Engineer: The target is the protein FliT from Nitrosomonas, possibly a single domain of it, and the binder is a 93-residue minibinder.

Target sequence: MNEAQILATYKAILATTRQMLVAVEKNEWDTVNKLGQQCKQLTDTLTAHPIRQVLSKEAQKEKVALIQQIFACDAKIRAITEPGITRLHHYLSSVHKAIE

Starting binder: NLTIDEVIEKFFNGEMSAEEAIEKVSELFEQKLKERKEKIEEQEEKLEEGDFGDEELLEVLKEMIDYLKLYMESKELINELIKKKKEEEEENN

The predicted pose of the binder on its target:
Amino acid sequence: MNEAQILATYKAILATTRQMLVAVEKNEWDTVNKLGQQCKQLTDTLTAHPIRQVLSKEAQKEKVALIQQIFACDAKIRAITEPGITRLHHYLSSVHKAIE
Amino acid sequence: NLTIDEVIEKFFNGEMSAEEAIEKVSELFEQKLKERKEKIEEQEEKLEEGDFGDEELLEVLKEMIDYLKLYMESKELINELIKKKKEEEEENN
């Protein structure tokens, strides 16, 4: 893969993770599963050829920025989902005590 | 430790109560949250140090997908158990 193809793949991965964030916000879990498979296919493309063309300084800087944005999407997904299970567990504990 | 699928199986086989299943699912999710937070901090450090390559990205994305699957399955199981307990109350009243 050349430099432009590598960067295009990172951009596609970022776009896919942003779509996953939107799907999480809307509780569209079938969509999340499909996007996860798409994301895996994109990253498999990158890792299939571990010996790569050396990226220019500009391309390497852009790659790092894209990865940082992927991390930011992950942090937003975690912020949405972390309290969801805790609330359900707390709600059930309240229902359980009321039934006893 | 049990997987979410094993908790589901034990619950439907009568080997685990609804309360035990929900407690176990909550524990699995909390453990996954802690492990994932530690992993992400490690990967962010590698990115800052210039040690972040394509294999590290694959791992981060795989962990994100695994986390979301666990979240979805946990949420669905807990909601179904809550619904079942409410139906049992209505039948007994």
């Amino acid at each position: 893969m050349n430099e432009a193809q590598i960067l295009a793949t990172y951009k596609a991965i970022l776009a896919t993770t942003r779509q996953m964030l939107v799907a999480v916000e809307k509780n569209e879990w079938d969509t999340v599963n499909k996007l996860g498979q798409q994301c895996k296919q994109l990253t498999d493309t990158l890792t299939a050829h571990p010996i790569r063309q050396v990226l220019s300084k500009e391309a390497q800087k852009e790659k790092v920025a894209l990865i940082q944005q992927i991390f930011a999407c992950d942090a937003k997904i975690r912020a949405i989902t972390e309290p969801g299970i805790t609330r359900l567990h707390h709600y059930l504990s309240s229902v359980h005590k009321a039934i006893e | 430790n049990l997987t979410i699928d094993e908790v589901i199986e034990k619950f439907f086989n009568g080997e685990m109560s609804a309360e035990e299943a929900i407690e176990k699912v909550s524990e699995l999710f909390e453990q996954k949250l802690k492990e994932r937070k530690e992993k992400i901090e490690e990967q962010e450090e590698k990115l800052e140090e210039g040690d972040f390559g394509d294999e590290e990205l694959l791992e981060v994305l795989k962990e994100m997908i695994d986390y979301l699957k666990l979240y979805m399955e946990s949420k669905e199981l807990i909601n179904e158990l809550i619904k079942k307990k409410k139906e049992e109350e209505e039948e007994n009243n």

What is the site like?

Analyst: It is a long, mostly helical surface. The binder's second and third helices lie against nonpolar target residues such as Trp29, Phe71, Ile77, Ile85 and Leu92, with the charged Asp74 and Arg78 among them. All structures and binding changes here come from a model's assessment of each variant's predicted interface, and none is measured.

Engineer: The first step makes two binder mutations, Met64Asn and Tyr67Gly, in helix 3. Met64 rests against target Thr17 and Asp74, while Tyr67 contacts target Arg78 and hydrogen-bonds to Thr81. What happens?

Analyst: There is a large predicted loss, and the model can no longer place the binder reliably. Both mutations remove packing surface, and glycine may also loosen the helix, but their effects can't be separated. The starting sequence remains the working design.

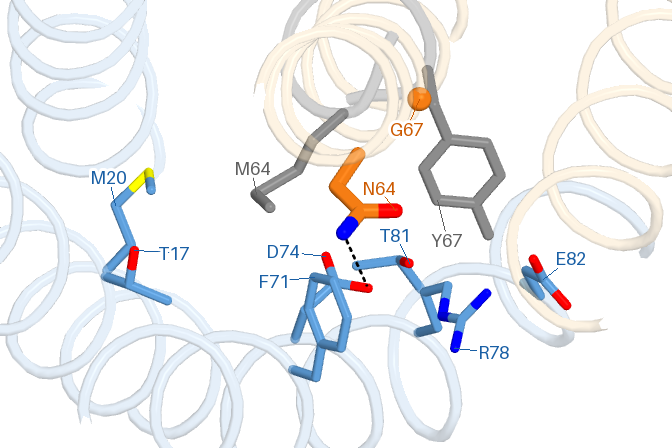
Met64Asn and Tyr67Gly near target Thr17, Asp74, Arg78 and Thr81, with old side chains gray, new ones orange and target residues blue. Dashes in these pictures mark polar contacts in a single prediction; the discussion ignores those that don't recur across predictions.

Engineer: What about Asn79Trp? This helix 3 asparagine only grazes target Leu88.

Analyst: Predicted binding is essentially unchanged. The tryptophan reaches target Tyr91, but that extra contact apparently adds little, and it isn't kept.

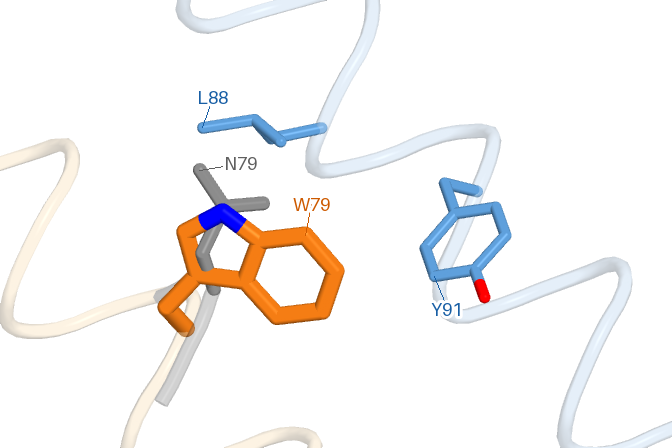
Asn79Trp beside target Leu88 and Tyr91.

Engineer: Next come Tyr67Phe and Lys86Arg, both in helix 3. Tyr67 meets target Arg78 and Thr81, and Lys86 just brushes target Tyr91.

Analyst: The modelled interaction gets weaker, so the pair is dropped. Phenylalanine lacks the hydroxyl for the hydrogen bond to target Thr81 and lies against Ile85 instead, while the arginine finds no lasting partner. Losing that bond is a plausible cause, though neither mutation is tested alone.

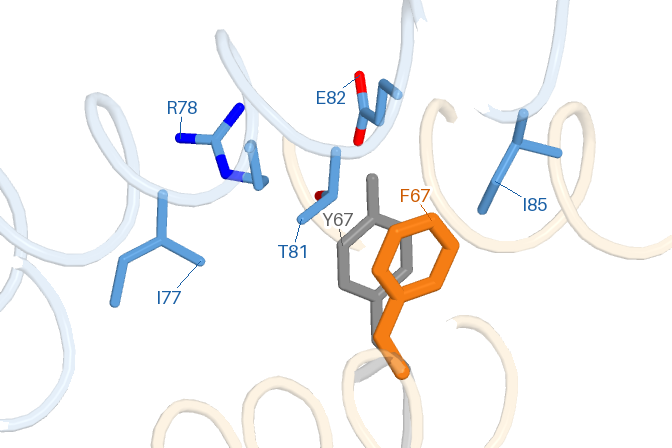
Tyr67Phe among target Arg78, Thr81 and Ile85.

Engineer: And Met64Phe alone, where the methionine meets target Thr17 and Asp74?

Analyst: The calculation strongly disfavors it, and no dependable arrangement of the complex emerges. Taken with the earlier asparagine variant, this suggests a space suited to a flexible nonpolar chain, which neither a rigid ring nor a short polar group matches.

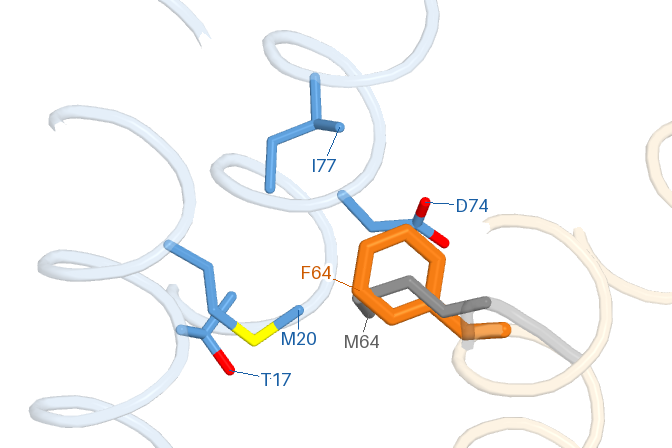
Met64Phe with target Thr17, Met20, Asp74 and Ile77.

Engineer: Val60Glu changes a helix 3 valine that leans on target Phe71. How does it fare?

Analyst: Predicted binding is greatly reduced. The glutamate still touches target Phe71 and forms a salt bridge with Arg78, but it also sits near the negative Asp74. Repulsion and the cost of partly burying a charge probably outweigh the new bridge.

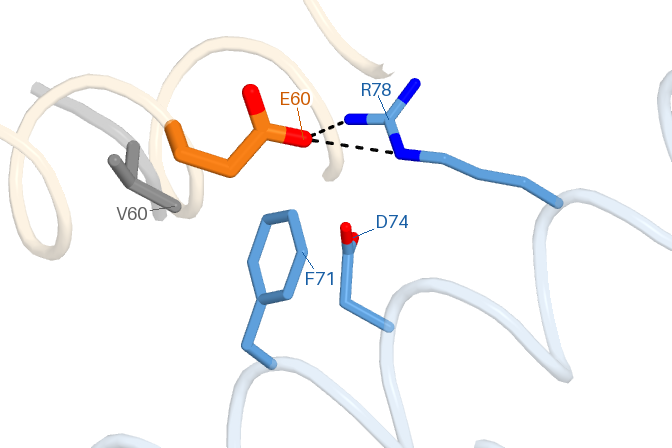
Val60Glu beside target Phe71, Asp74 and Arg78.

Engineer: The next step combines Glu23Leu in helix 2 with Ile65Gln in helix 3. Glu23 hydrogen-bonds to target His89, and Ile65 covers target Gly36.

Analyst: The model sees no real difference, and neither is adopted. Leucine trades the hydrogen bond for packing against target His89, while glutamine stays on target Gly36 and bonds to its backbone. Both positions may be tolerant, or the effects may cancel.

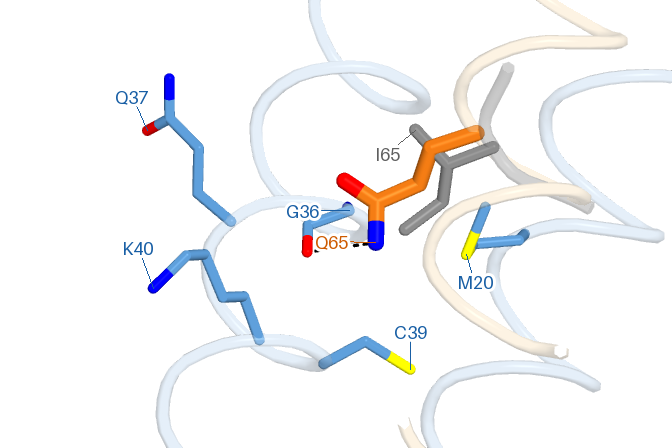
Ile65Gln near target Gly36, Gln37 and Cys39.

Engineer: What of Glu44Lys with Leu47Ala, in helix 2? Both original residues touch target Phe71, and the leucine also reaches target Val64 and Ile67.

Analyst: That variant is far less likely to bind, by the model, and its position on the target becomes uncertain. From this step alone, the cause could be the reversed charge, the smaller side chain or both.

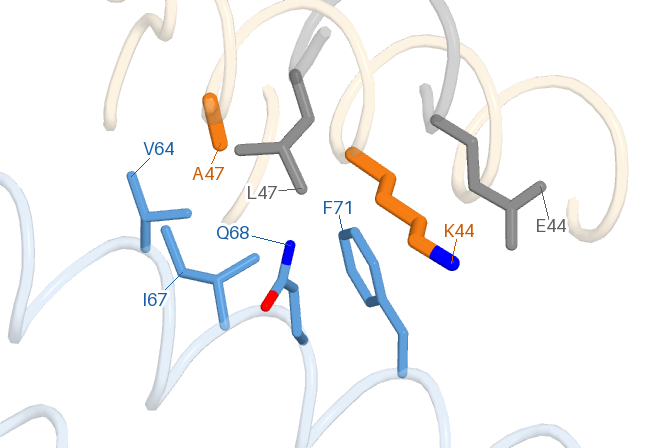
Leu47Ala and Glu44Lys with target Val64, Ile67, Gln68 and Phe71.

Engineer: Then take Leu47Ala by itself, at that same patch of target Val64, Ile67 and Phe71.

Analyst: The predicted loss is again large, with no trustworthy placement. Shortening the leucine is therefore enough, probably because alanine can't cover this nonpolar patch. What Glu44Lys does alone remains unknown.

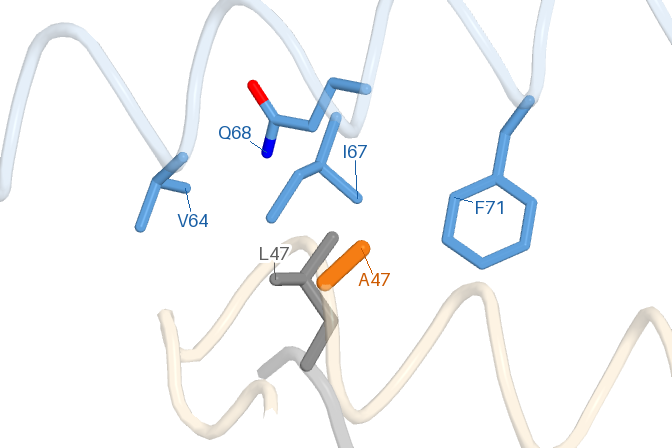
Leu47Ala, laid onto the earlier design's pose, near target Val64, Ile67 and Phe71.

Engineer: Leu58Lys replaces a helix 3 leucine that sits against target Thr43. What does the model say?

Analyst: It gives a predicted gain, and this becomes the working design. Lysine keeps the contact with target Thr43, forms a salt bridge with Asp44, and both touches and hydrogen-bonds to Thr47. Its carbon chain seems to stand in for leucine while its charged tip suits the polar surroundings. Elsewhere, binder Leu33 reaches target Arg78, and binder Lys37 pairs with target Glu82.

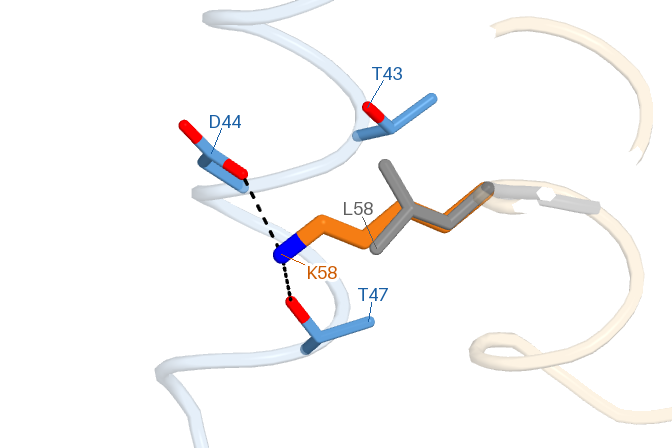
Leu58Lys beside target Thr43, Asp44 and Thr47.

Engineer: On that background comes Arg36Ala, in helix 2. The arginine forms a salt bridge with target Asp74 but also lies near the positive target Arg78.

Analyst: Predicted binding is reduced, so the arginine stays. Alanine makes no consistent contact, and binder Ile40 and Gln43 come away from target Phe71. The salt bridge, and perhaps its support of nearby packing, appears to be worth more than relief from the like charge.

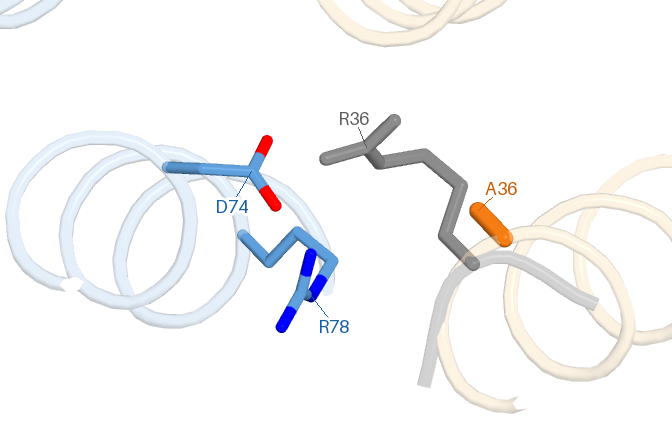
Arg36Ala with target Asp74 and Arg78.

Engineer: How about Tyr71Leu? This helix 3 tyrosine lies against target Trp29, Thr81 and Ile85.

Analyst: It is disfavored by the calculation. Leucine touches the same residues, but contacts elsewhere disappear, including the hydrogen bond from binder Lys75 to target Asn27. The larger ring may fill the space better and keep its neighbors seated.

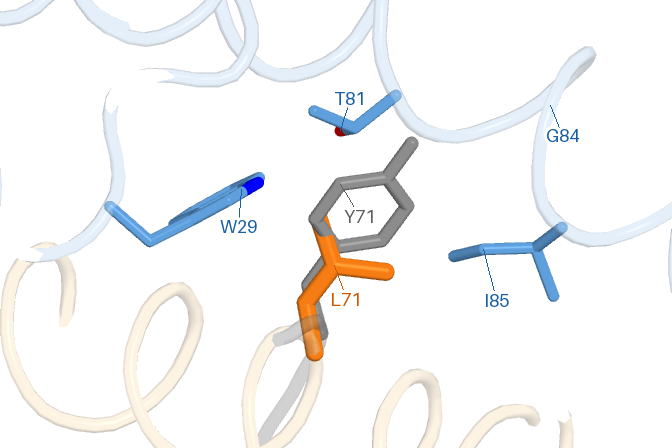
Tyr71Leu among target Trp29, Thr81, Gly84 and Ile85.

Engineer: Now Leu68Tyr and Ile82Leu, both in helix 3. Leu68 nestles among target Val24, Trp29, Val32 and Ile77, and Ile82 meets target Tyr91 and Leu92.

Analyst: Together they weaken the modelled interaction. The new leucine keeps the isoleucine's partners. The tyrosine gains target Met20 and a hydrogen bond to Asp74, but gives up Val24 and Trp29. A poor fit in that nonpolar pocket is my inference, though Ile82Leu could contribute.

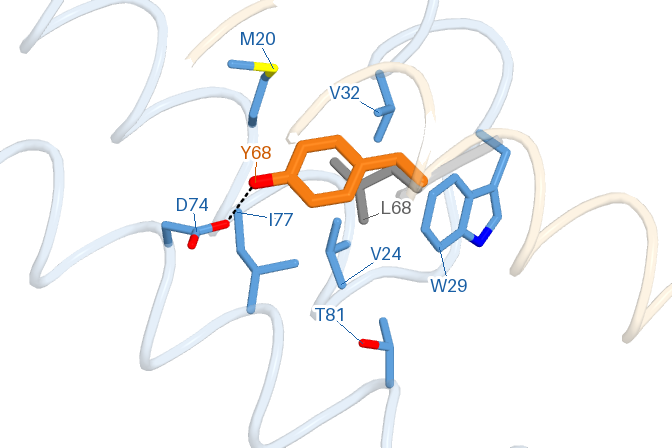
Leu68Tyr with target Met20, Val24, Trp29, Val32, Asp74 and Ile77.

Engineer: What follows from Leu33Phe with Phe52Tyr? Leu33, in helix 2, touches target Arg78 and Glu82. Phe52, in a loop, touches target Ile67 and Phe71.

Analyst: Predicted binding stays about level, so the working design doesn't change. Both new rings keep those partners, and the tyrosine adds a backbone hydrogen bond with target Lys63. There seems to be room for the extra bulk, but no net reward.

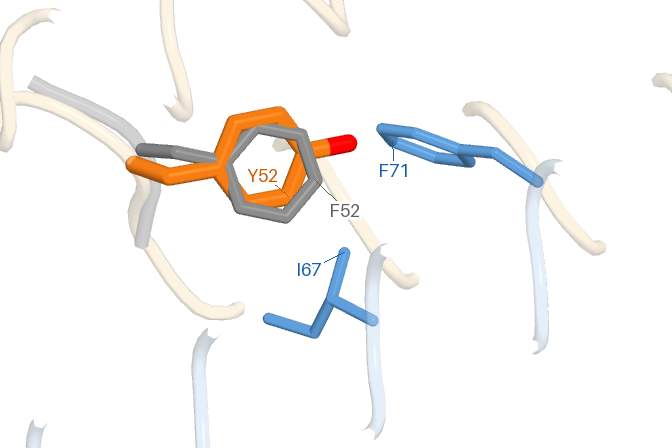
Phe52Tyr beside target Ile67 and Phe71.

Engineer: Glu55Arg reverses a charge in helix 3, where the glutamate rests on target Thr47. Does it matter?

Analyst: The calculation is largely indifferent, and the mutation is left out. Arginine hardly reaches target Thr47, which suggests that this contact contributes little.

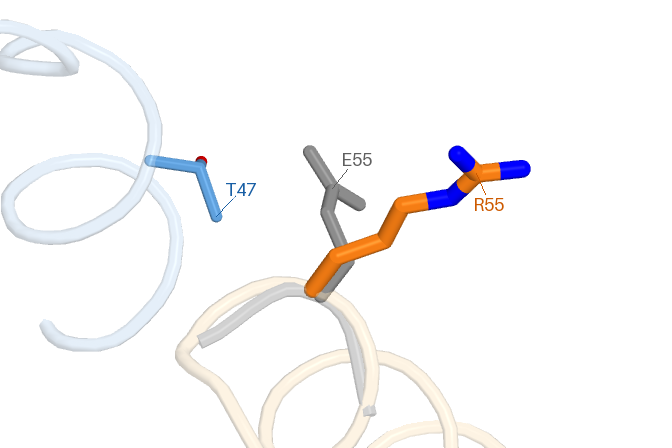
Glu55Arg near target Thr47.

Engineer: And Leu68Asp, at the leucine surrounded by target Val24, Trp29, Val32 and Ile77?

Analyst: The modelled interaction gets much weaker. Of those target residues, aspartate touches only Val32. A short, charged side chain probably leaves the pocket underfilled and is costly to take out of water. Like the tyrosine variant, this points to a preference for a medium-sized nonpolar residue.

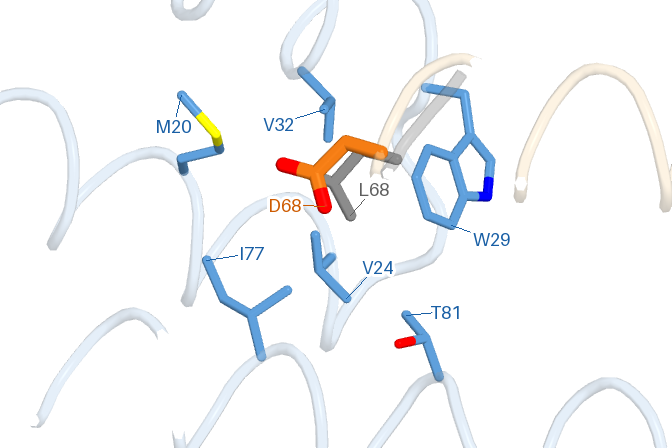
Leu68Asp among target Val24, Trp29, Val32 and Ile77.

Engineer: Lys37Gln changes the helix 2 lysine that forms a salt bridge with target Glu82. What is the result?

Analyst: There is no appreciable predicted gain or loss, and lysine is retained. Glutamine gives up the bridge and lies against target Arg78. Either the bridge is worth little or the new contact makes up for it.

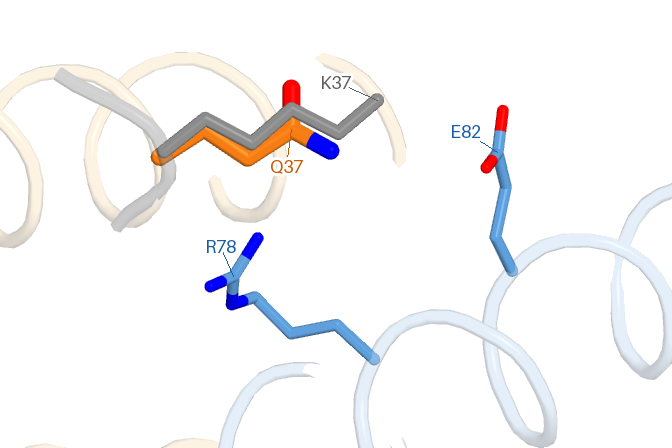
Lys37Gln with target Arg78 and Glu82.

Engineer: What about Ser26Ile with Glu30Leu, also in helix 2? In the working design, Ser26 touches and hydrogen-bonds to target His89, while Glu30 only skims target Thr86.

Analyst: Predicted binding is improved, and both mutations join the working design. Isoleucine lies against target Ile85 and His89, and leucine settles on target Thr86. One helical turn apart, they probably extend the binder's nonpolar face, although neither can be credited alone. The bridge from binder Lys37 to target Glu82 disappears, another sign that it is dispensable.

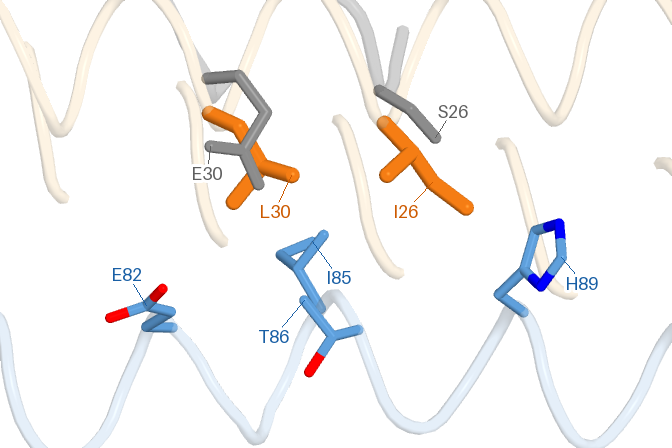
Ser26Ile and Glu30Leu beside target Glu82, Ile85, Thr86 and His89.

Engineer: Which design comes out best overall?

Analyst: The one carrying Ser26Ile, Glu30Leu and Leu58Lys. By the model, it is far more likely to bind than the starting design, and its interface is predicted with confidence.

Its sequence: NLTIDEVIEKFFNGEMSAEEAIEKVIELFLQKLKERKEKIEEQEEKLEEGDFGDEELKEVLKEMIDYLKLYMESKELINELIKKKKEEEEENN

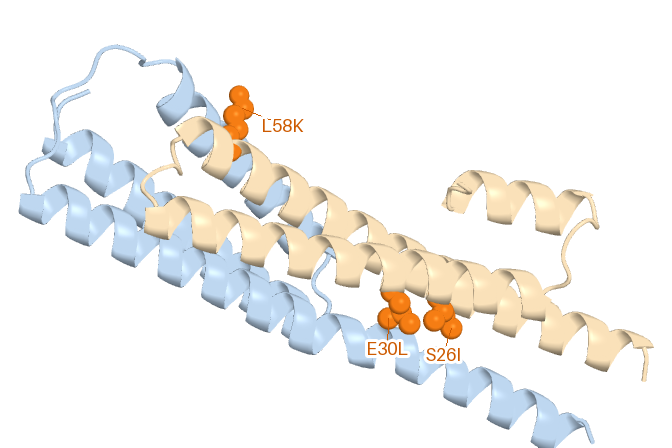
The whole final complex, with the target pale blue, the binder pale orange and the side chains that differ from the start as orange spheres.

Engineer: So what does this target want from a binder?

Analyst: The predictions favor a long nonpolar face with well-fitted side chains. The clearest cases are binder Leu47 on target Val64, Ile67 and Phe71, the flexible binder Met64 beside target Thr17, and binder Leu68 in the pocket around target Val32 and Ile77. They also prefer valine to glutamate at binder position 60, and tyrosine to leucine at 71. Nonpolar residues at binder positions 26 and 30 are favored as a pair.

Polar groups are favored where they have a suitable partner: binder Arg36 with target Asp74, binder Lys58 with target Asp44 and, less certainly, binder Tyr67 with target Thr81.

The calculations argue against shrinking the nonpolar anchors, putting a ring at binder position 64 and probably 68, or placing an acid at 60 or 68. An added contact, even a salt bridge, does not ensure a predicted gain. The favored changes keep the existing packing and extend it with chemistry that matches the neighboring target surface.